Biochemist: The target is a DUF465 domain-containing protein from Cellvibrionaceae: MTRPNHAFSASLKGTEQLREKLIGEITRFERQLDALKASDEPVDFSMMQTYKELIHSRRDMLAQLPASF

The starting antibody Fv is: VH: QVQLVQSGAEVKKPGSSVKVSCKASGGPYIDLSASWVRQAPGQGLEYLGWILTDYGVAKYNEKFKGRVTITADKSTSTAYMELSSLRSEDTAVYYCARKVRDLGRRGYTREYWGQGTMVTVSS VL: DVVMTQSPLSLPVTLGQPASISCRSSQSVVDSDGDNWLYWFQQRPGQSPRRLIYKASNRASGVPDRFSGSGSGTDFTLKISRVEAEDVGVYYCMQGFGIVGTFGQGTKLEIK

The predicted pose of the binder on its target:
């Protein structure tokens, strides 16, 4: 079966700090991806896909955190 | 205008390592990526790998199987390529190519190439 | 690996005449939006490479309009409508779709 992702499990305060960090990273990567896509000459496809994968992994981590309540 | 300057030529013995630098100057710009490409004497171009310079994620040509490491230092606007376990067939000119968003030109993307760095591997 | 195959490898051309270079990829370089991730580069003697074409058909900044790219999927062409003396050099296609790019073997353009 799948291994639980407890690497980010912590006290309620630690979980909220991690949640804020992940949201911040997703926001930063989404802005970078938009910049890469919106340019007249984009970077390579694989580079843009790499940012999409970074966003996806952070969203997966965020979804695995305990709910706030 | 953005300019790329690479570190100077190197002569290396087999089994050693070389680290080539690629410094960007001029500005303002937003750094997007740095790529490393090599050319053996009389031969074509060969891609080594790239880095997304803001975050520092790098990807590599599997041919080199962990012999290549690409890094970036945002504080100095410098990208690096290190090639380890050098062989005579690694003798080549090593080029960096960088994509930036040129803020002095309406934020359009520009691609710049360094002058190349000759690396000679001989016993 | 995506293998890029160019033809011809040597291309002697008379000044003022057209030139055409073919590039074929071993697999599709088209993304889900229909964009072809194919580049053309020029390397003049003794110089660093210079990008001519991105996404198969778009000229990079400062590239003369006598250079044009076409094709899709796996088959691509670079055309020079009227060859000038400064066009001497080696031309490379490169795919930007895989994890890292891969270059064709190069086509040496010479004035005959």

Structural biologist: Every structure and binding effect here is a computer prediction, not a measurement.

Biochemist: Numbering sequentially along the antibody's heavy (HC) and light (LC) chains, what do HC Ser33Ile and Lys59Asn do with LC Ala60Tyr and Phe97Ser?

Structural biologist: HC Ser33 rests on target Met47 and LC Phe97 on Phe45, while the other two graze Thr50 and Glu41. Predicted affinity decreases sharply. No reliable pose emerges, so contacts cannot explain why.

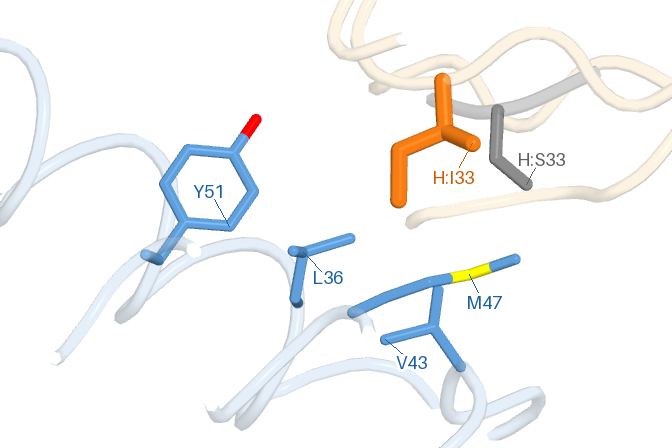
HC Ser33Ile, with the old side chain gray, the new one orange, and target Leu36, Val43, Met47 and Tyr51 blue. These views use one predicted model apiece and draw its polar contacts as dashes; some don't hold up in repeat predictions, and the text doesn't count them.

Biochemist: What about HC Leu52Tyr and Tyr108His with LC Asp31Trp and Tyr39Asp?

Structural biologist: HC Leu52 lies against target Met47, Thr50 and Tyr51, and HC Tyr108 against Asp40. LC Asp31 touches Phe45, and LC Tyr39 hydrogen-bonds to Asp44. This candidate is a far poorer predicted binder, with no dependable structure.

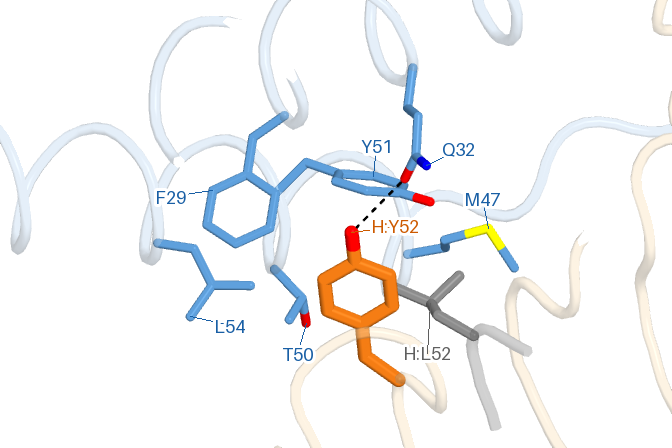
HC Leu52Tyr near target Met47, Thr50 and Tyr51.

Biochemist: And HC Ser33Thr and Tyr55Leu with LC Gly96Asn and Ile99Ala?

Structural biologist: HC Ser33 meets target Met47, while HC Tyr55 touches Phe29 and Leu54 and hydrogen-bonds to Arg58. The LC residues make backbone hydrogen bonds to target Phe45 and Ser46. Computed binding goes down, and the pose is too uncertain to interpret.

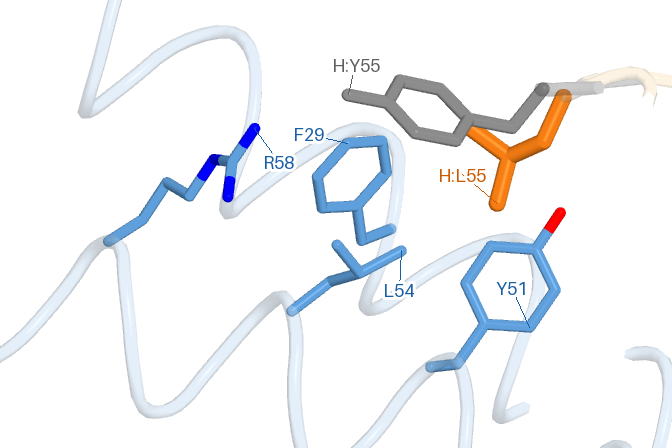
HC Tyr55Leu near target Phe29, Leu54 and Arg58.

Biochemist: How about HC Tyr55Val alone?

Structural biologist: It removes that same ring from target Phe29, Leu54 and Arg58. Predicted affinity increases, making this the template for further substitutions. Valine loses the hydrogen bond but keeps both nonpolar contacts and adds target Tyr51. A compact, branched side chain probably fits this hydrophobic patch better.

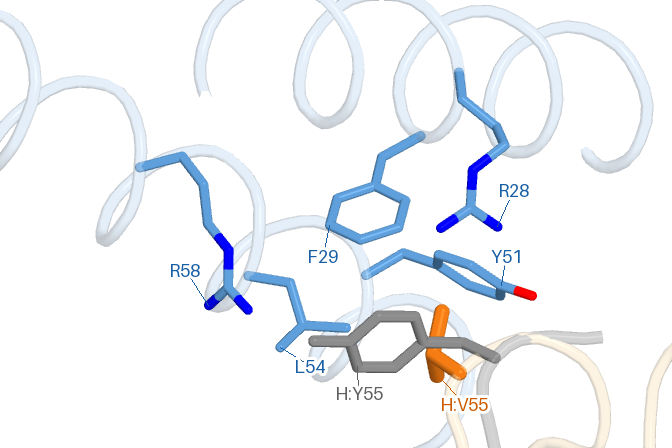
HC Tyr55Val near target Phe29, Tyr51 and Leu54.

Biochemist: What follows from HC Val55Trp, Val57Thr and Gly107Thr with LC Phe97Asn?

Structural biologist: HC Val55 occupies that patch, HC Val57 touches target Thr50, HC Gly107 has no stable partner, and LC Phe97 meets Phe45. The calculation strongly disfavors the candidate and gives no trustworthy pose. Tryptophan might crowd the patch, but its effect is not isolated.

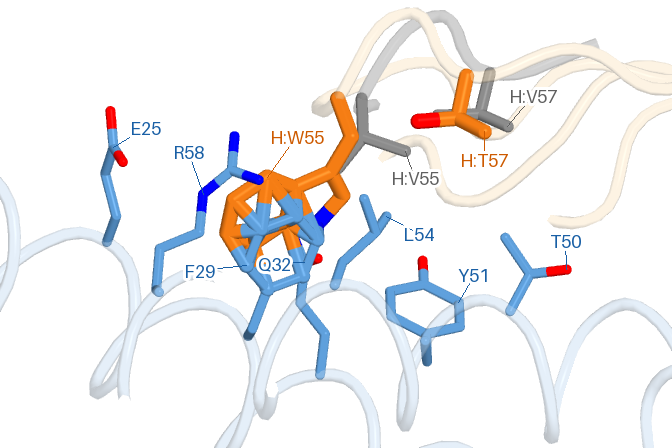
HC Val55Trp and Val57Thr near target Phe29, Thr50, Tyr51 and Leu54.

Biochemist: And LC Trp37Asp, Tyr39Lys, Tyr54Lys and Gly96Ile?

Structural biologist: LC Trp37 covers target Pro42, Asp44 and Phe45, and LC Tyr54 lines Asp40 through Pro42. LC Tyr39 and Gly96 hydrogen-bond to Asp44 and Phe45, respectively. The candidate is predicted to bind worse. LC Lys39 forms a salt bridge with Asp44 and LC Lys54 preserves its predecessor's contacts, but the other two only skim the target. Lost packing and backbone bonding may outweigh the new charge pair.

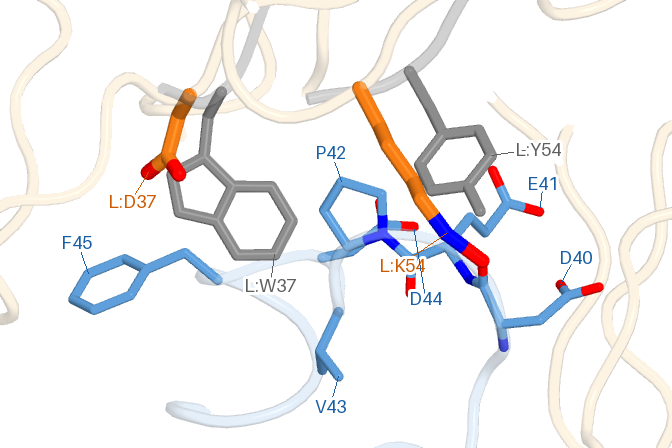
LC Tyr54Lys and Trp37Asp beside target Asp40 through Phe45.

Biochemist: What does HC Gly107Asn do?

Structural biologist: This CDR-H3 glycine makes no lasting target contact. Computed binding is essentially unchanged, so the template stays. Asparagine finds no steady partner either, which probably explains it.

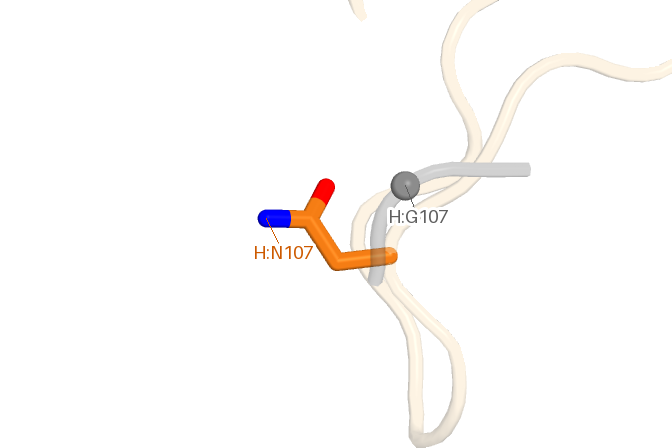
HC Gly107Asn, with no target residue close enough to draw.

Biochemist: How about HC Leu52Arg with LC Tyr39Lys, Tyr54Phe and Ser61Thr?

Structural biologist: HC Leu52 sits on target Met47, Thr50 and Tyr51. The LC residues hydrogen-bond to target Asp44, Asp40 and Glu41, respectively. Predicted affinity decreases steeply, leaving no credible pose. Burying arginine's charge on a largely nonpolar surface could contribute.

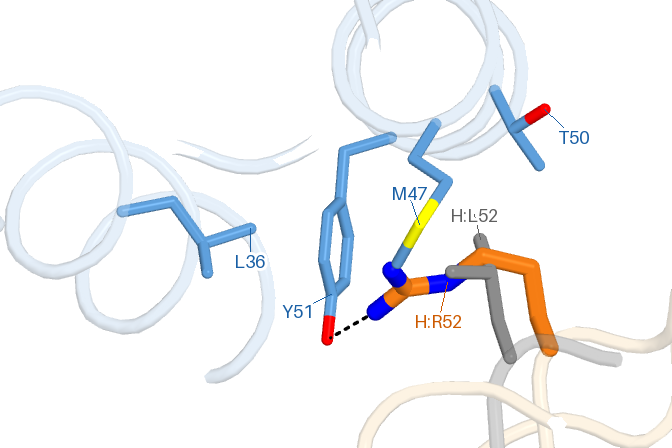
HC Leu52Arg near target Leu36, Met47, Thr50 and Tyr51.

Biochemist: And HC Leu52Trp and Gly107Tyr with LC Trp37Ile and Phe97Trp?

Structural biologist: HC Leu52 has those same partners, HC Gly107 has none, and both LC aromatics touch target Phe45. This is a much poorer predicted binder. Its placement is too uncertain to reveal a cause.

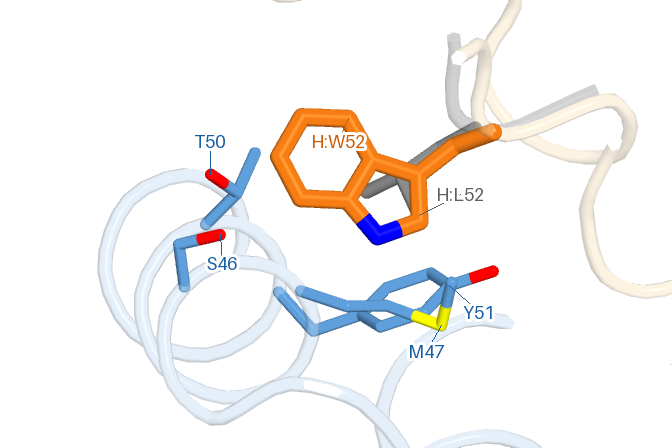
HC Leu52Trp near target Ser46, Met47, Thr50 and Tyr51.

Biochemist: What about LC Lys55Trp?

Structural biologist: The lysine leans on target Pro42. Predicted affinity holds about level, and the substitution is not kept. Tryptophan also touches Pro42, while a hydrogen bond gained elsewhere may offset one lost.

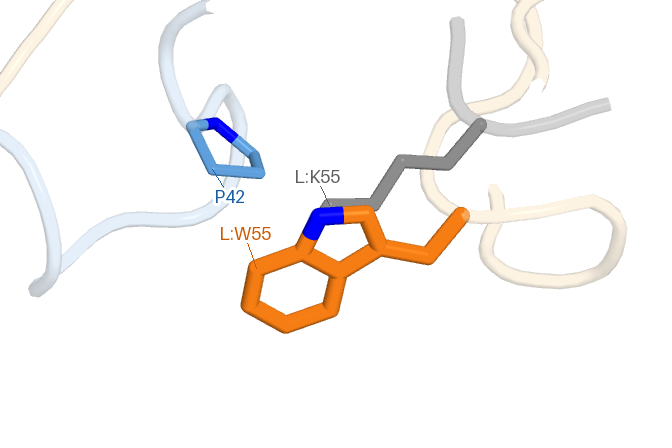
LC Lys55Trp beside target Pro42.

Biochemist: And HC Val57Ile?

Structural biologist: In the template, this CDR-H2 valine contacts target Thr50. Computed binding goes up, and the candidate becomes the template. Isoleucine also reaches target Leu54, so its extra carbon likely improves packing along the helix, although LC Ser61 loses its hydrogen bond to Glu41.

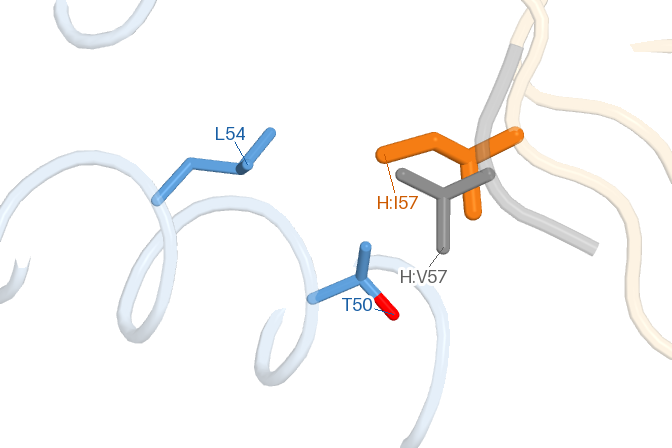
HC Val57Ile beside target Thr50 and Leu54.

Biochemist: What happens with HC Ile57Val plus LC Ala60Gly, Gly96Leu and Phe97Thr?

Structural biologist: HC Ile57 spans target Thr50 and Leu54, LC Ala60 brushes Glu41, and LC Gly96 and Phe97 hold Phe45. The candidate is predicted to bind far worse. LC Leu96 touches Asp44 but loses the backbone bond to Phe45, LC Thr97 scarcely reaches Phe45, and HC Val57 gives up Leu54. Loosening both sites plausibly outweighs new CDR-H3 contacts with target Ser39 and Asp40.

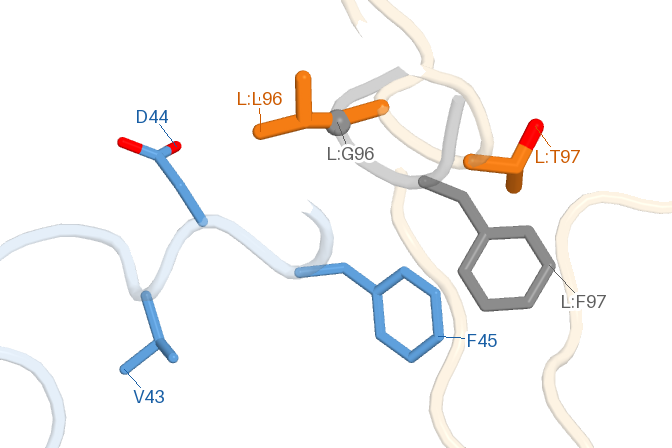
LC Gly96Leu and Phe97Thr near target Val43, Asp44 and Phe45.

Biochemist: And HC Tyr108Lys and Glu111Gly with LC Trp37Tyr and Phe97Tyr?

Structural biologist: HC Tyr108 touches target Asp40, and the HC Glu111 backbone bonds to Glu41. LC Trp37 now covers Asp44, Phe45 and Met48, and LC Phe97 meets Phe45. The calculation strongly favors this candidate, the new template.

Both new tyrosines contact target Phe45, with LC Tyr37 retaining Met48. HC Gly111 keeps the backbone bond, and HC Lys108 has no steady partner. HC Asp31 and Trp50 gain hydrogen bonds to target Gln32 and Ser46, respectively. Less negative charge near the acidic target loop may help, but no single substitution can be credited.

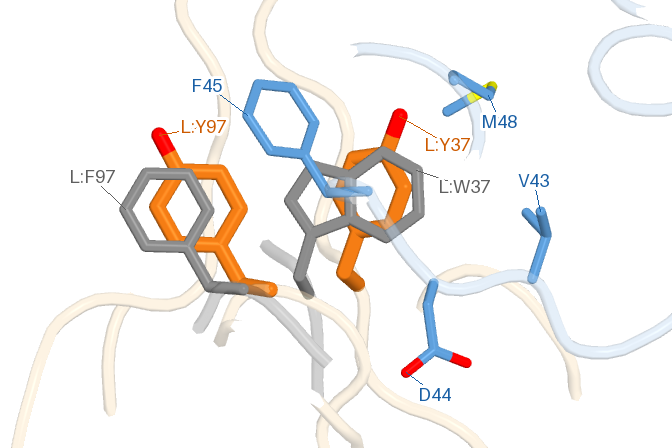
LC Trp37Tyr and Phe97Tyr near target Asp44, Phe45 and Met48.

Biochemist: What does LC Ile99Ser do?

Structural biologist: The isoleucine's backbone hydrogen-bonds to target Ser46. Predicted binding is about the same, and the template stands. Serine keeps that bond, suggesting the backbone matters more here than the side chain.

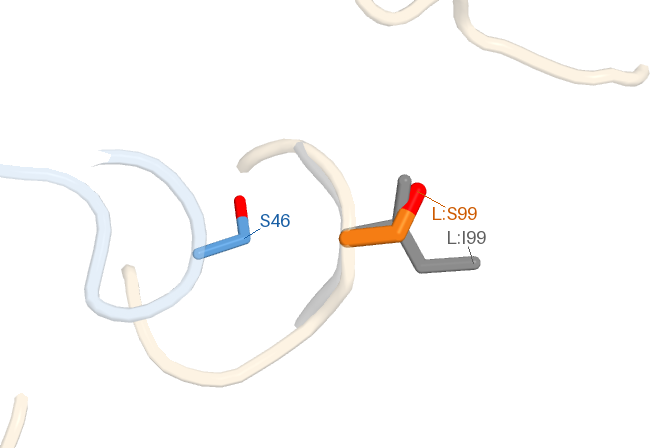
LC Ile99Ser beside target Ser46.

Biochemist: How about HC Gly111Ser with LC Tyr39Met, Tyr54Trp and Gly98Leu?

Structural biologist: HC Gly111 bonds to target Glu41. LC Tyr39 touches Pro42 and bonds to the Val43 backbone, LC Tyr54 meets Asp40, and LC Gly98 grazes Ser46. The calculation disfavors the candidate. LC Trp54 and Leu98 add contacts, but LC Met39 disengages and HC contacts with target Gln32, Glu41 and Asp44 disappear elsewhere. Those losses may dominate.

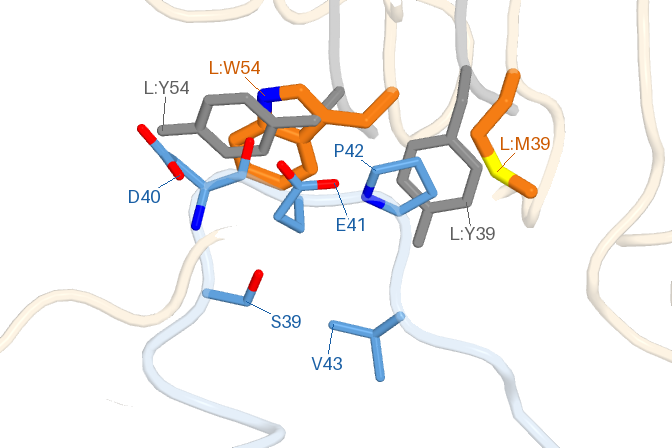
LC Tyr54Trp and Tyr39Met beside target Ser39 through Val43.

Biochemist: Which design comes out best overall?

Structural biologist: It carries HC Tyr55Val, Val57Ile, Tyr108Lys and Glu111Gly with LC Trp37Tyr and Phe97Tyr, and is a far better predicted binder than the start: VH: QVQLVQSGAEVKKPGSSVKVSCKASGGPYIDLSASWVRQAPGQGLEYLGWILTDVGIAKYNEKFKGRVTITADKSTSTAYMELSSLRSEDTAVYYCARKVRDLGRRGKTRGYWGQGTMVTVSS VL: DVVMTQSPLSLPVTLGQPASISCRSSQSVVDSDGDNYLYWFQQRPGQSPRRLIYKASNRASGVPDRFSGSGSGTDFTLKISRVEAEDVGVYYCMQGYGIVGTFGQGTKLEIK

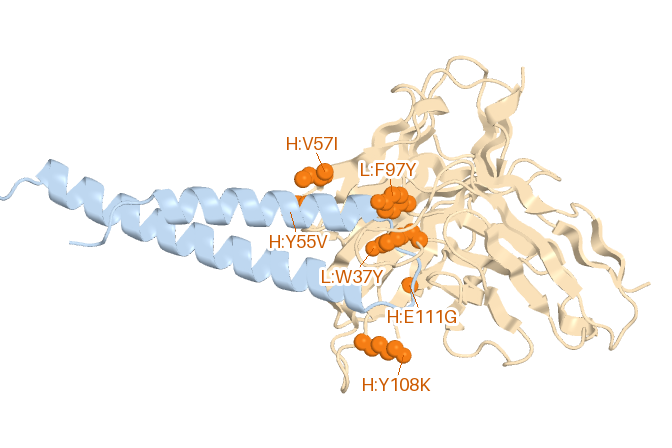
The final complex, with the target pale blue, the binder pale orange and the changed side chains as orange spheres.

Biochemist: So what does this target want from a binder?

Structural biologist: The predictions favor branched aliphatic side chains against the target's helical surface at Phe29, Met47, Thr50, Tyr51 and Leu54. HC Val55 and Ile57 each have support from a single substitution, and HC Leu52 packs alongside them. Around target Phe45, the favored arrangement has tyrosines at LC 37 and 97 and a backbone-bonding glycine at LC 96. HC Trp50 and LC Tyr39 supply packing and hydrogen bonds, while LC Arg51 pairs with Glu41 in the acidic target loop.

The calculation disfavors candidates with bulky or charged residues at HC 52, larger residues at LC 96, or no aromatic ring at LC 37, 39 or 97. Those warnings come from combined substitutions, so each remains tentative.